# Nanobody edits against phosphocarrier protein HPr

The target was phosphocarrier protein HPr from Pseudomonadota.

Target sequence: MNKHKASVLMRHEVGLHARPSVKLTKLAKAFESKIDLGLSPDGPWVDAKSIVKVMATKAPKDSTIYFRAEGKDAKAALDALVMLVDGDFQDGP

Starting nanobody (VHH), numbered sequentially rather than by an antibody scheme: QVQLQESGGGLVQPGGSLRLSCAASGFTSPSLSESWVRQAPGEGREWVSTIIPDFGSTYYADSVKGRFTIARDNVKNTLYLLMDSLKSDDTAVYYCARRDIINPDVTYWGQGTQVTVSS

Here is the predicted structure of the unmutated complex.
Amino acid sequence: MNKHKASVLMRHEVGLHARPSVKLTKLAKAFESKIDLGLSPDGPWVDAKSIVKVMATKAPKDSTIYFRAEGKDAKAALDALVMLVDGDFQDGP
Amino acid sequence: QVQLQESGGGLVQPGGSLRLSCAASGFTSPSLSESWVRQAPGEGREWVSTIIPDFGSTYYADSVKGRFTIARDNVKNTLYLLMDSLKSDDTAVYYCARRDIINPDVTYWGQGTQVTVSS
């Protein structure tokens, strides 16, 4: 199936402000799949590729970020996004 | 004119190896993501692998993990797929695909290269 869900704890000290939101949306845009982000397992959902909508969630430190994705690369997309958040929004080496 | 041109396909025995290349030309913006996608006769397209240059990260379908390696040569603007331990199930036309930072909603496709794994 091309549908996947994932979640990750927001450990970033200032939560999902502008800089983390830019990194998150840029990474989400790298994948073909549709990707949504929410603060609860049942939504509401926002387009993870929209920096305005992602920033508007104002996800704080210690909240759980929920992702859902649909498409051929959905599992890879969610793995990448979980790694970004879990790694405190650091790029690779 | 933007262009992606695959090469390196061919006939190989099970257990063999191939290296596919995808030369990109005419692109004026940096790559956001580059992928390999394959299609067997009468089947839908199957995503194989993606590299994301800005994050330095690579991703693989479960069916090819441990056997295929995606890599990029930034100087030659060329994407590679190193395929090892090939199986008959890997027989397909392999396409490269690219999304650019400026137009992320648009995917550019190559023409494909045939890989045939047969004993």

Everything said here about structures and binding comes from computational predictions, not measurements.

## Round 1: R99H

With R99H engineered into CDR3, the target was predicted to find the binder a looser partner. The edit replaced a long, positive side chain with a shorter, mostly neutral ring. Neither version settled into a reliable position on the target, so contacts could not explain the drop. The starting design remained the template, meaning the best design so far and the basis for the next edit.

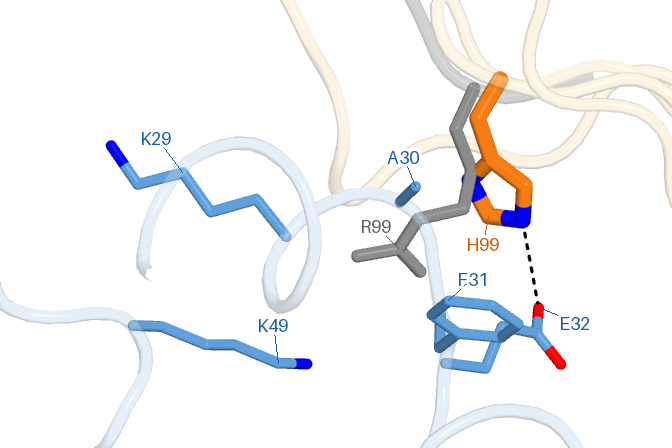
R99H with target Lys29, Ala30, Phe31, Glu32 and Lys49; close-ups show the old side chain in gray, the new one in orange and target residues in blue. Each close-up shows one of several predicted models, with close polar atoms joined by dashes; the text counts only contacts that most of the models share.

## Round 2: S33N

S33N, in CDR1, probably left the binder holding the target less tightly, according to the prediction. Asparagine is polar like serine but takes up more room. The binder's placement was uncertain both before and after the edit, so the loss could not be traced to any interaction. The template kept Ser33.

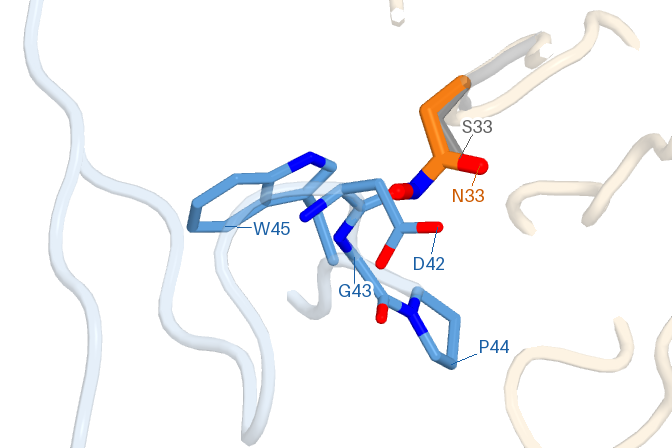
S33N, with the old binder laid onto the new pose, beside target Asp42, Gly43, Pro44 and Trp45.

## Round 3: S57R

Predicted affinity for the target increased over the template's following S57R, in CDR2. The serine version had no dependable placement, whereas this one docked with binder Arg57 lying against target Met83 and forming a salt bridge to target Asp91.

Arginine offers both a hydrocarbon stem for a methionine and a positive tip for a carboxylate, which may have helped settle the binder in this background. S57R was carried forward.

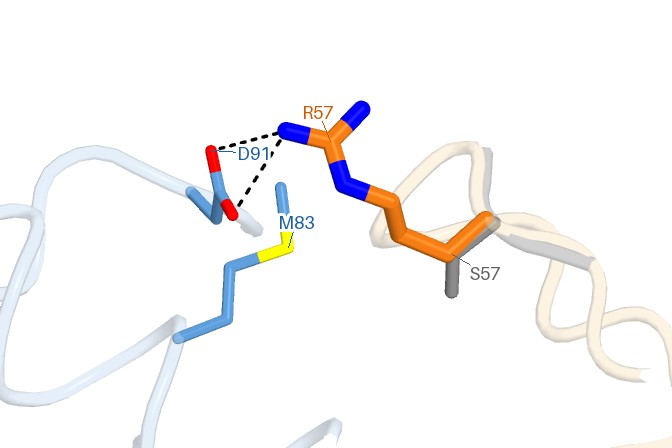
S57R with target Met83 and Asp91.

## Round 4: R99K

Once R99K was built into CDR3, the target was expected to find the binder a tighter partner. In the template, binder Arg99 sat near target Lys49, putting two positive charges together. Lys99 instead rested against target Glu32, a loop residue, and made a salt bridge with it. Binder Thr107 also gained a hydrogen bond to that glutamate, although framework Lys65 came close to the similarly charged target Lys75.

Since the edit preserved the charge, the benefit plausibly came from where the side chain put it, trading a repulsion for an attraction. R99K joined the template.

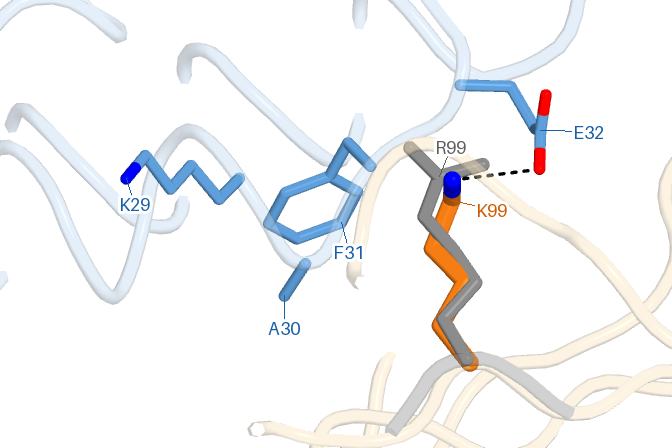
R99K with target Lys29, Ala30, Phe31 and Glu32.

## Round 5: D54Q

Going by the model, D54Q in CDR2 left the binder gripping the target far less tightly. Binder Asp54 had contacted target Lys26 and Pro93, with a salt bridge to the lysine, which sits on a helix. Gln54 only grazed that lysine. Nearby, binder Phe55 lost its contact with target Gly92, and binder Arg57 lost its salt bridge to target Asp91.

A longer, uncharged side chain apparently gave up the ionic pairing and unsettled its CDR2 neighbours too. The edit was dropped.

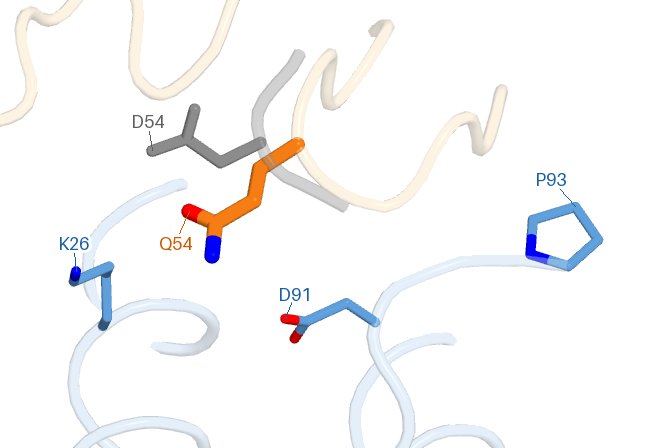
D54Q with target Lys26, Asp91 and Pro93.

## Round 6: I52Y

Computed affinity fell sharply relative to the template following I52Y, in CDR2. Binder Ile52 had nestled against target Ala30 and Phe31, where a helix gives way to a loop. With tyrosine there, the binder could no longer be placed reliably.

A likely reading is that this small nonpolar patch suited a compact aliphatic group and had no room for a large ring with a polar tip. Ile52 stayed.

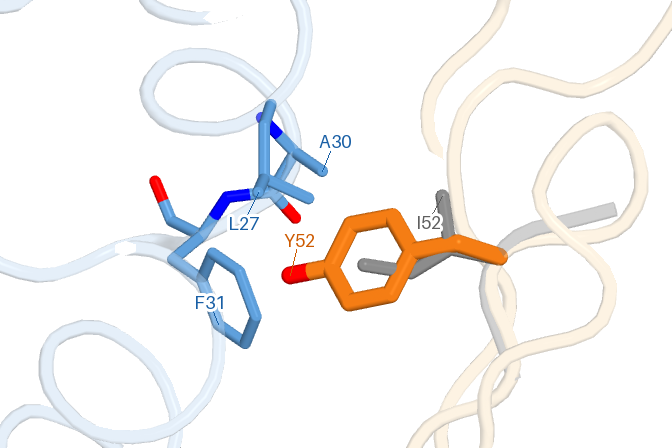
I52Y, with the variant laid onto the earlier design's pose, beside target Leu27, Ala30 and Phe31.

## Round 7: D54E

With D54E in place, the target was predicted to find the binder a looser partner. Binder Glu54 kept the salt bridge to target Lys26 but not aspartate's close fit against Lys26 and Pro93. Binder Ile52 also came away from target Ala30, and binder Phe55 from target Leu27.

Keeping the charge was therefore not enough. The extra methylene may have held CDR2 slightly off the surface, at the expense of its nonpolar contacts. The template was unchanged.

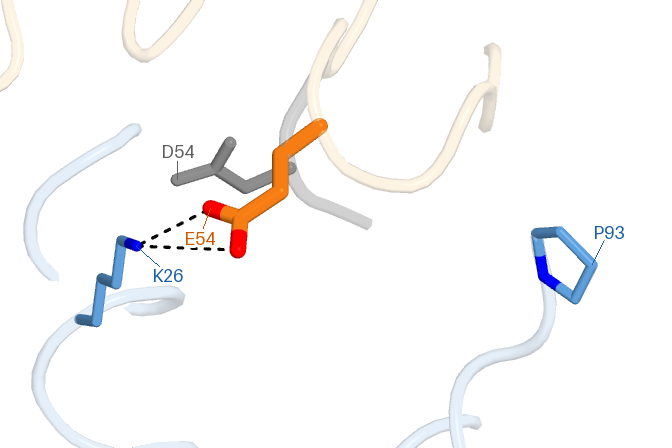
D54E with target Lys26 and Pro93.

## Round 8: D54I

D54I probably weakened the binder's hold on the target, as modelled. Binder Ile54 still lay against target Lys26 and Pro93 but could not form the salt bridge, and binder Leu32 lost touch with the same lysine.

The three substitutions suggested that aspartate did two jobs. Glutamate preserved the charge pairing and isoleucine the packing, and each fared worse; glutamine preserved neither and fared far worse. The template retained Asp54.

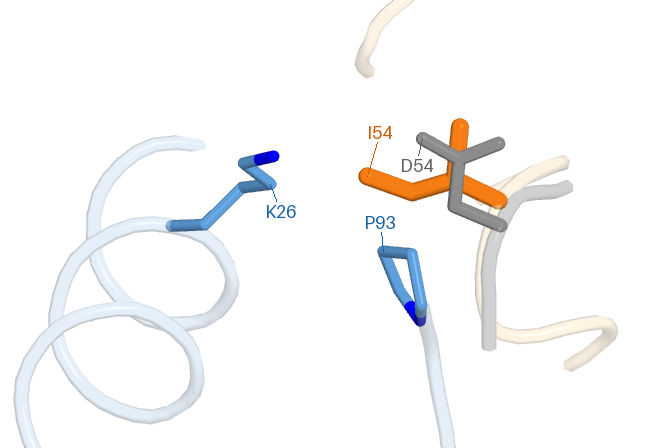
D54I with target Lys26 and Pro93.

## Round 9: K99D

With the template as reference, predicted affinity decreased steeply after K99D. Binder Lys99 had leaned on target Glu32 and paired with its charge, while the aspartate variant had no trustworthy docking arrangement.

Reversing the charge would set one carboxylate facing another, and shortening the side chain would remove its packing. Either could have contributed to the loss. Lys99 was kept.

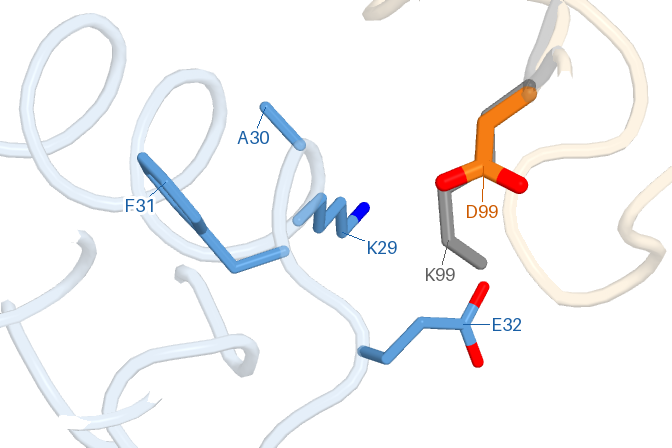
K99D, with the variant laid onto the earlier design's pose, beside target Lys29, Ala30, Phe31 and Glu32.

## Round 10: E34D

When E34D was introduced into CDR1, the binder became a looser predicted partner for the target. Neither glutamate nor aspartate at binder position 34 touched the target consistently, and the differences appeared elsewhere. Binder Lys99 picked up a contact with target Ala30, but binder Phe55 left target Gly92, and the salt bridge from binder Arg57 to target Asp91 disappeared.

The shorter side chain may have acted indirectly, by altering how the binding loops sat. The edit was not carried forward.

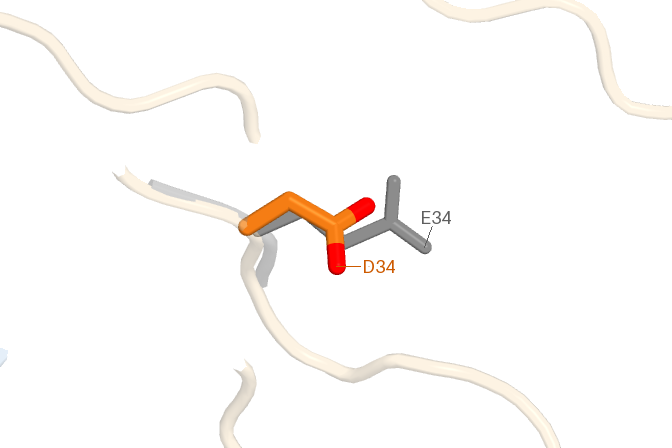
E34D, with no target residue close enough to be drawn.

## Round 11: T107R

By the prediction, T107R in CDR3 probably left the binder attached less tightly. Binder Thr107 had touched target Glu32 and hydrogen-bonded to it. Arg107 kept the contact and made a salt bridge instead. Meanwhile, binder Lys99 gained a hydrogen bond to the backbone of target Lys29 but also ended up near the positive target Lys49.

Target Glu32 already had a positive partner, so a second may have crowded the site and nudged binder Lys99 toward a repulsion. The template kept Thr107.

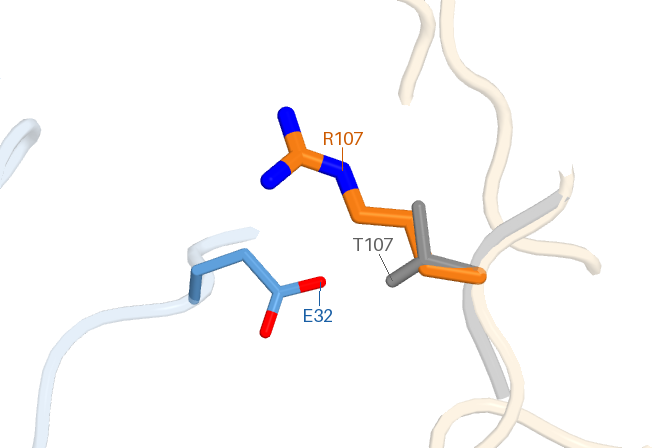
T107R with target Glu32.

## Round 12: S31V

Modelled affinity rose above the template's following S31V, in CDR1. Binder position 31 made no persistent contact with the target as either serine or valine, so the contacts did not explain the gain. Valine's branched side chain might have restrained the loop just ahead of binder Leu32 and Ser33, though that is conjecture. S31V became part of the template.

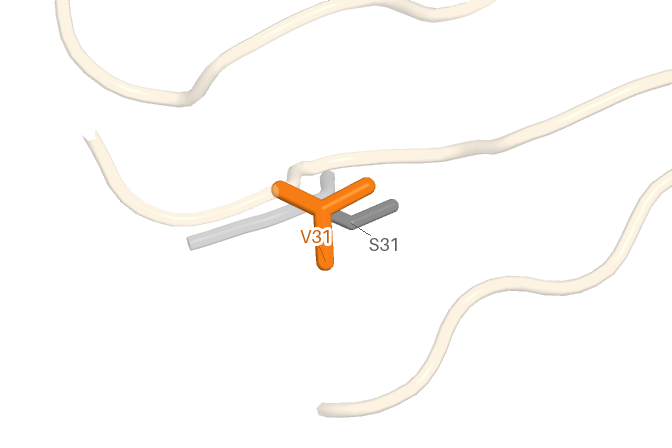
S31V, with no target residue near enough to be shown.

## Round 13: R57S

With R57S restoring the starting residue in CDR2, the target was expected to find the binder a tighter partner. Binder Arg57 had been touching target Met83 and pairing with target Asp91, whereas Ser57 made no lasting contact.

Those lost contacts do not account for an improvement. Arginine had helped in round 3, but the binder had since acquired Lys99 and Val31. Perhaps a long, flexible side chain was useful while the binder lacked other anchors, and cost more than it returned afterward. Ser57 was carried forward.

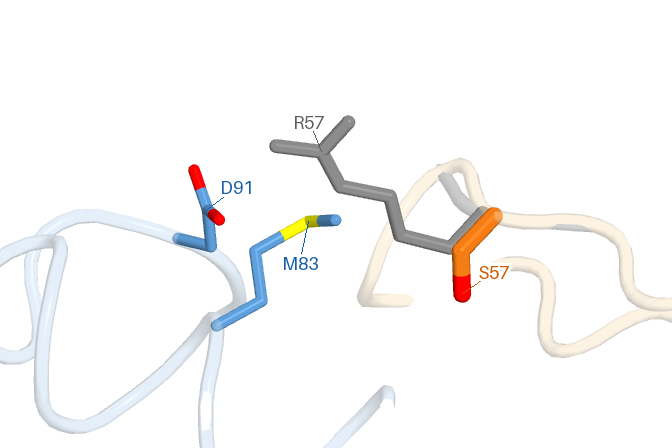
R57S with target Met83 and Asp91.

## Round 14: I102N

I102N, in CDR3, probably left the binder holding the target about as tightly as before, according to the model. Neither residue at binder position 102 engaged the target steadily, which fits the indifference to swapping a hydrophobic side chain for a polar one. With no clear gain, the template retained Ile102.

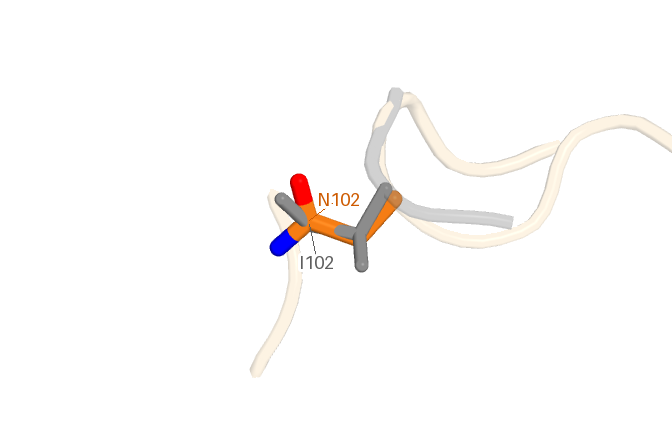
I102N, with no target residue within drawing range.

## Round 15: I52Y

Predicted affinity decreased greatly when I52Y was made in the updated template. Binder Ile52 had still been seated against target Ala30 and Phe31, and the tyrosine variant again lacked a credible position on the target.

The same result in two backgrounds strengthened the inference that tyrosine fitted this spot poorly. The edit was discarded.

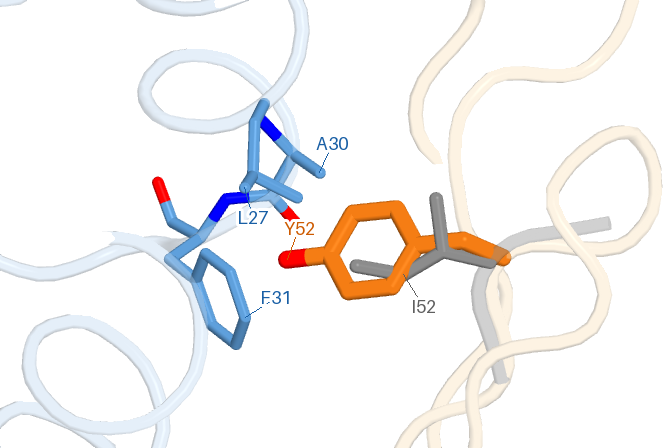
I52Y, with the variant superposed on the earlier design's pose, beside target Leu27, Ala30 and Phe31.

## Round 16: F55D

With F55D engineered into CDR2, the target was predicted to find the binder a far looser partner. Binder Phe55 had spanned target Lys26 and Leu27 on the helix and target Asp91, Gly92 and Pro93 in the C-terminal tail. No convincing complex emerged with aspartate.

A small, charged group presumably could not replace the ring's broad nonpolar surface, and it may also have been repelled by target Asp91. Phe55 stayed in the template.

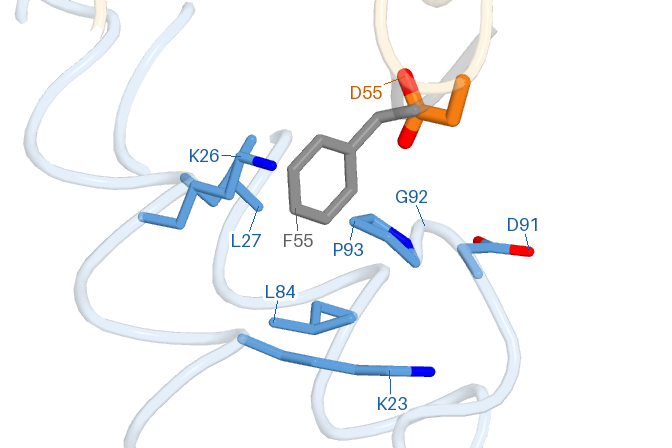
F55D, with the variant laid onto the earlier design's pose, among target Lys23, Lys26, Leu27, Leu84, Asp91, Gly92 and Pro93.

## Round 17: S33R

S33R, in CDR1, probably left the binder with a much weaker hold, as computed. Binder Ser33 had sat snugly against target Ala30 and hydrogen-bonded to its backbone. The arginine variant could not be positioned with any certainty.

A serine that reaches the target's backbone leaves little space to spare, so arginine was likely too bulky. That reading also fits the loss with asparagine in round 2, although the placement there was uncertain. The template kept Ser33.

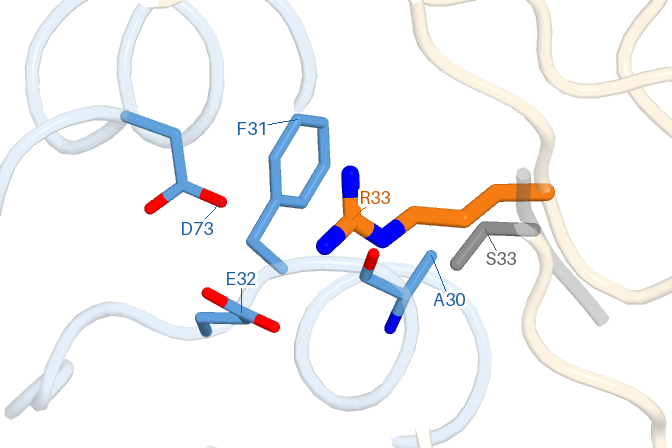
S33R with target Ala30, Phe31, Glu32 and Asp73.

## The best design and what the target wants

Best design of the series: QVQLQESGGGLVQPGGSLRLSCAASGFTSPVLSESWVRQAPGEGREWVSTIIPDFGSTYYADSVKGRFTIARDNVKNTLYLLMDSLKSDDTAVYYCARKDIINPDVTYWGQGTQVTVSS

This design differed from the start by S31V and R99K, since position 57 had returned to serine. It ranked far above the start in predicted binding, and its interface was modelled with confidence.

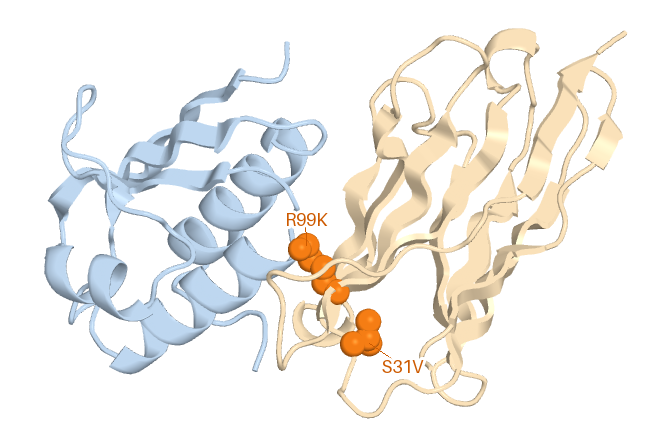
The whole final complex, with the target in pale blue, the binder in pale orange and the side chains that differ from the start (S31V and R99K) as orange spheres.

The predictions favor a closely fitted nonpolar centre over target Lys26 to Phe31. On the binder, that means a compact hydrophobic residue at 52, an aromatic ring at 55 that also reaches the target's tail, and a small hydrogen-bonding residue at 33. They also favor two well-placed charges: binder Asp54 against target Lys26, and binder Lys99 against target Glu32, supported by the neutral hydroxyl of binder Thr107. Shape mattered along with charge, since glutamate at 54 and arginine at 99 both fared worse.

Around that centre, binder Leu32, Ile101 and Pro104 covered parts of the target helix bearing Lys26, Lys29 and Ala30. Binder Tyr59 met target Phe31, Ala76 and Ala80, and framework Trp47 lay against target Lys72, Asp73 and Ala76. None of these binder positions was edited, nor was Lys65, which remained near target Lys75, so their preferences are untested.

Away from direct contact, the predictions favor binder Val31, Glu34 and, in the final background, Ser57, while position 102 tolerated asparagine. They argue against added bulk at 33 or 52, a negative charge at 55 or 99, and assuming that another salt bridge will help. Arginine supplied one at 107 and at 57, yet once Lys99 was in place, a small neutral residue gave better predicted binding at both.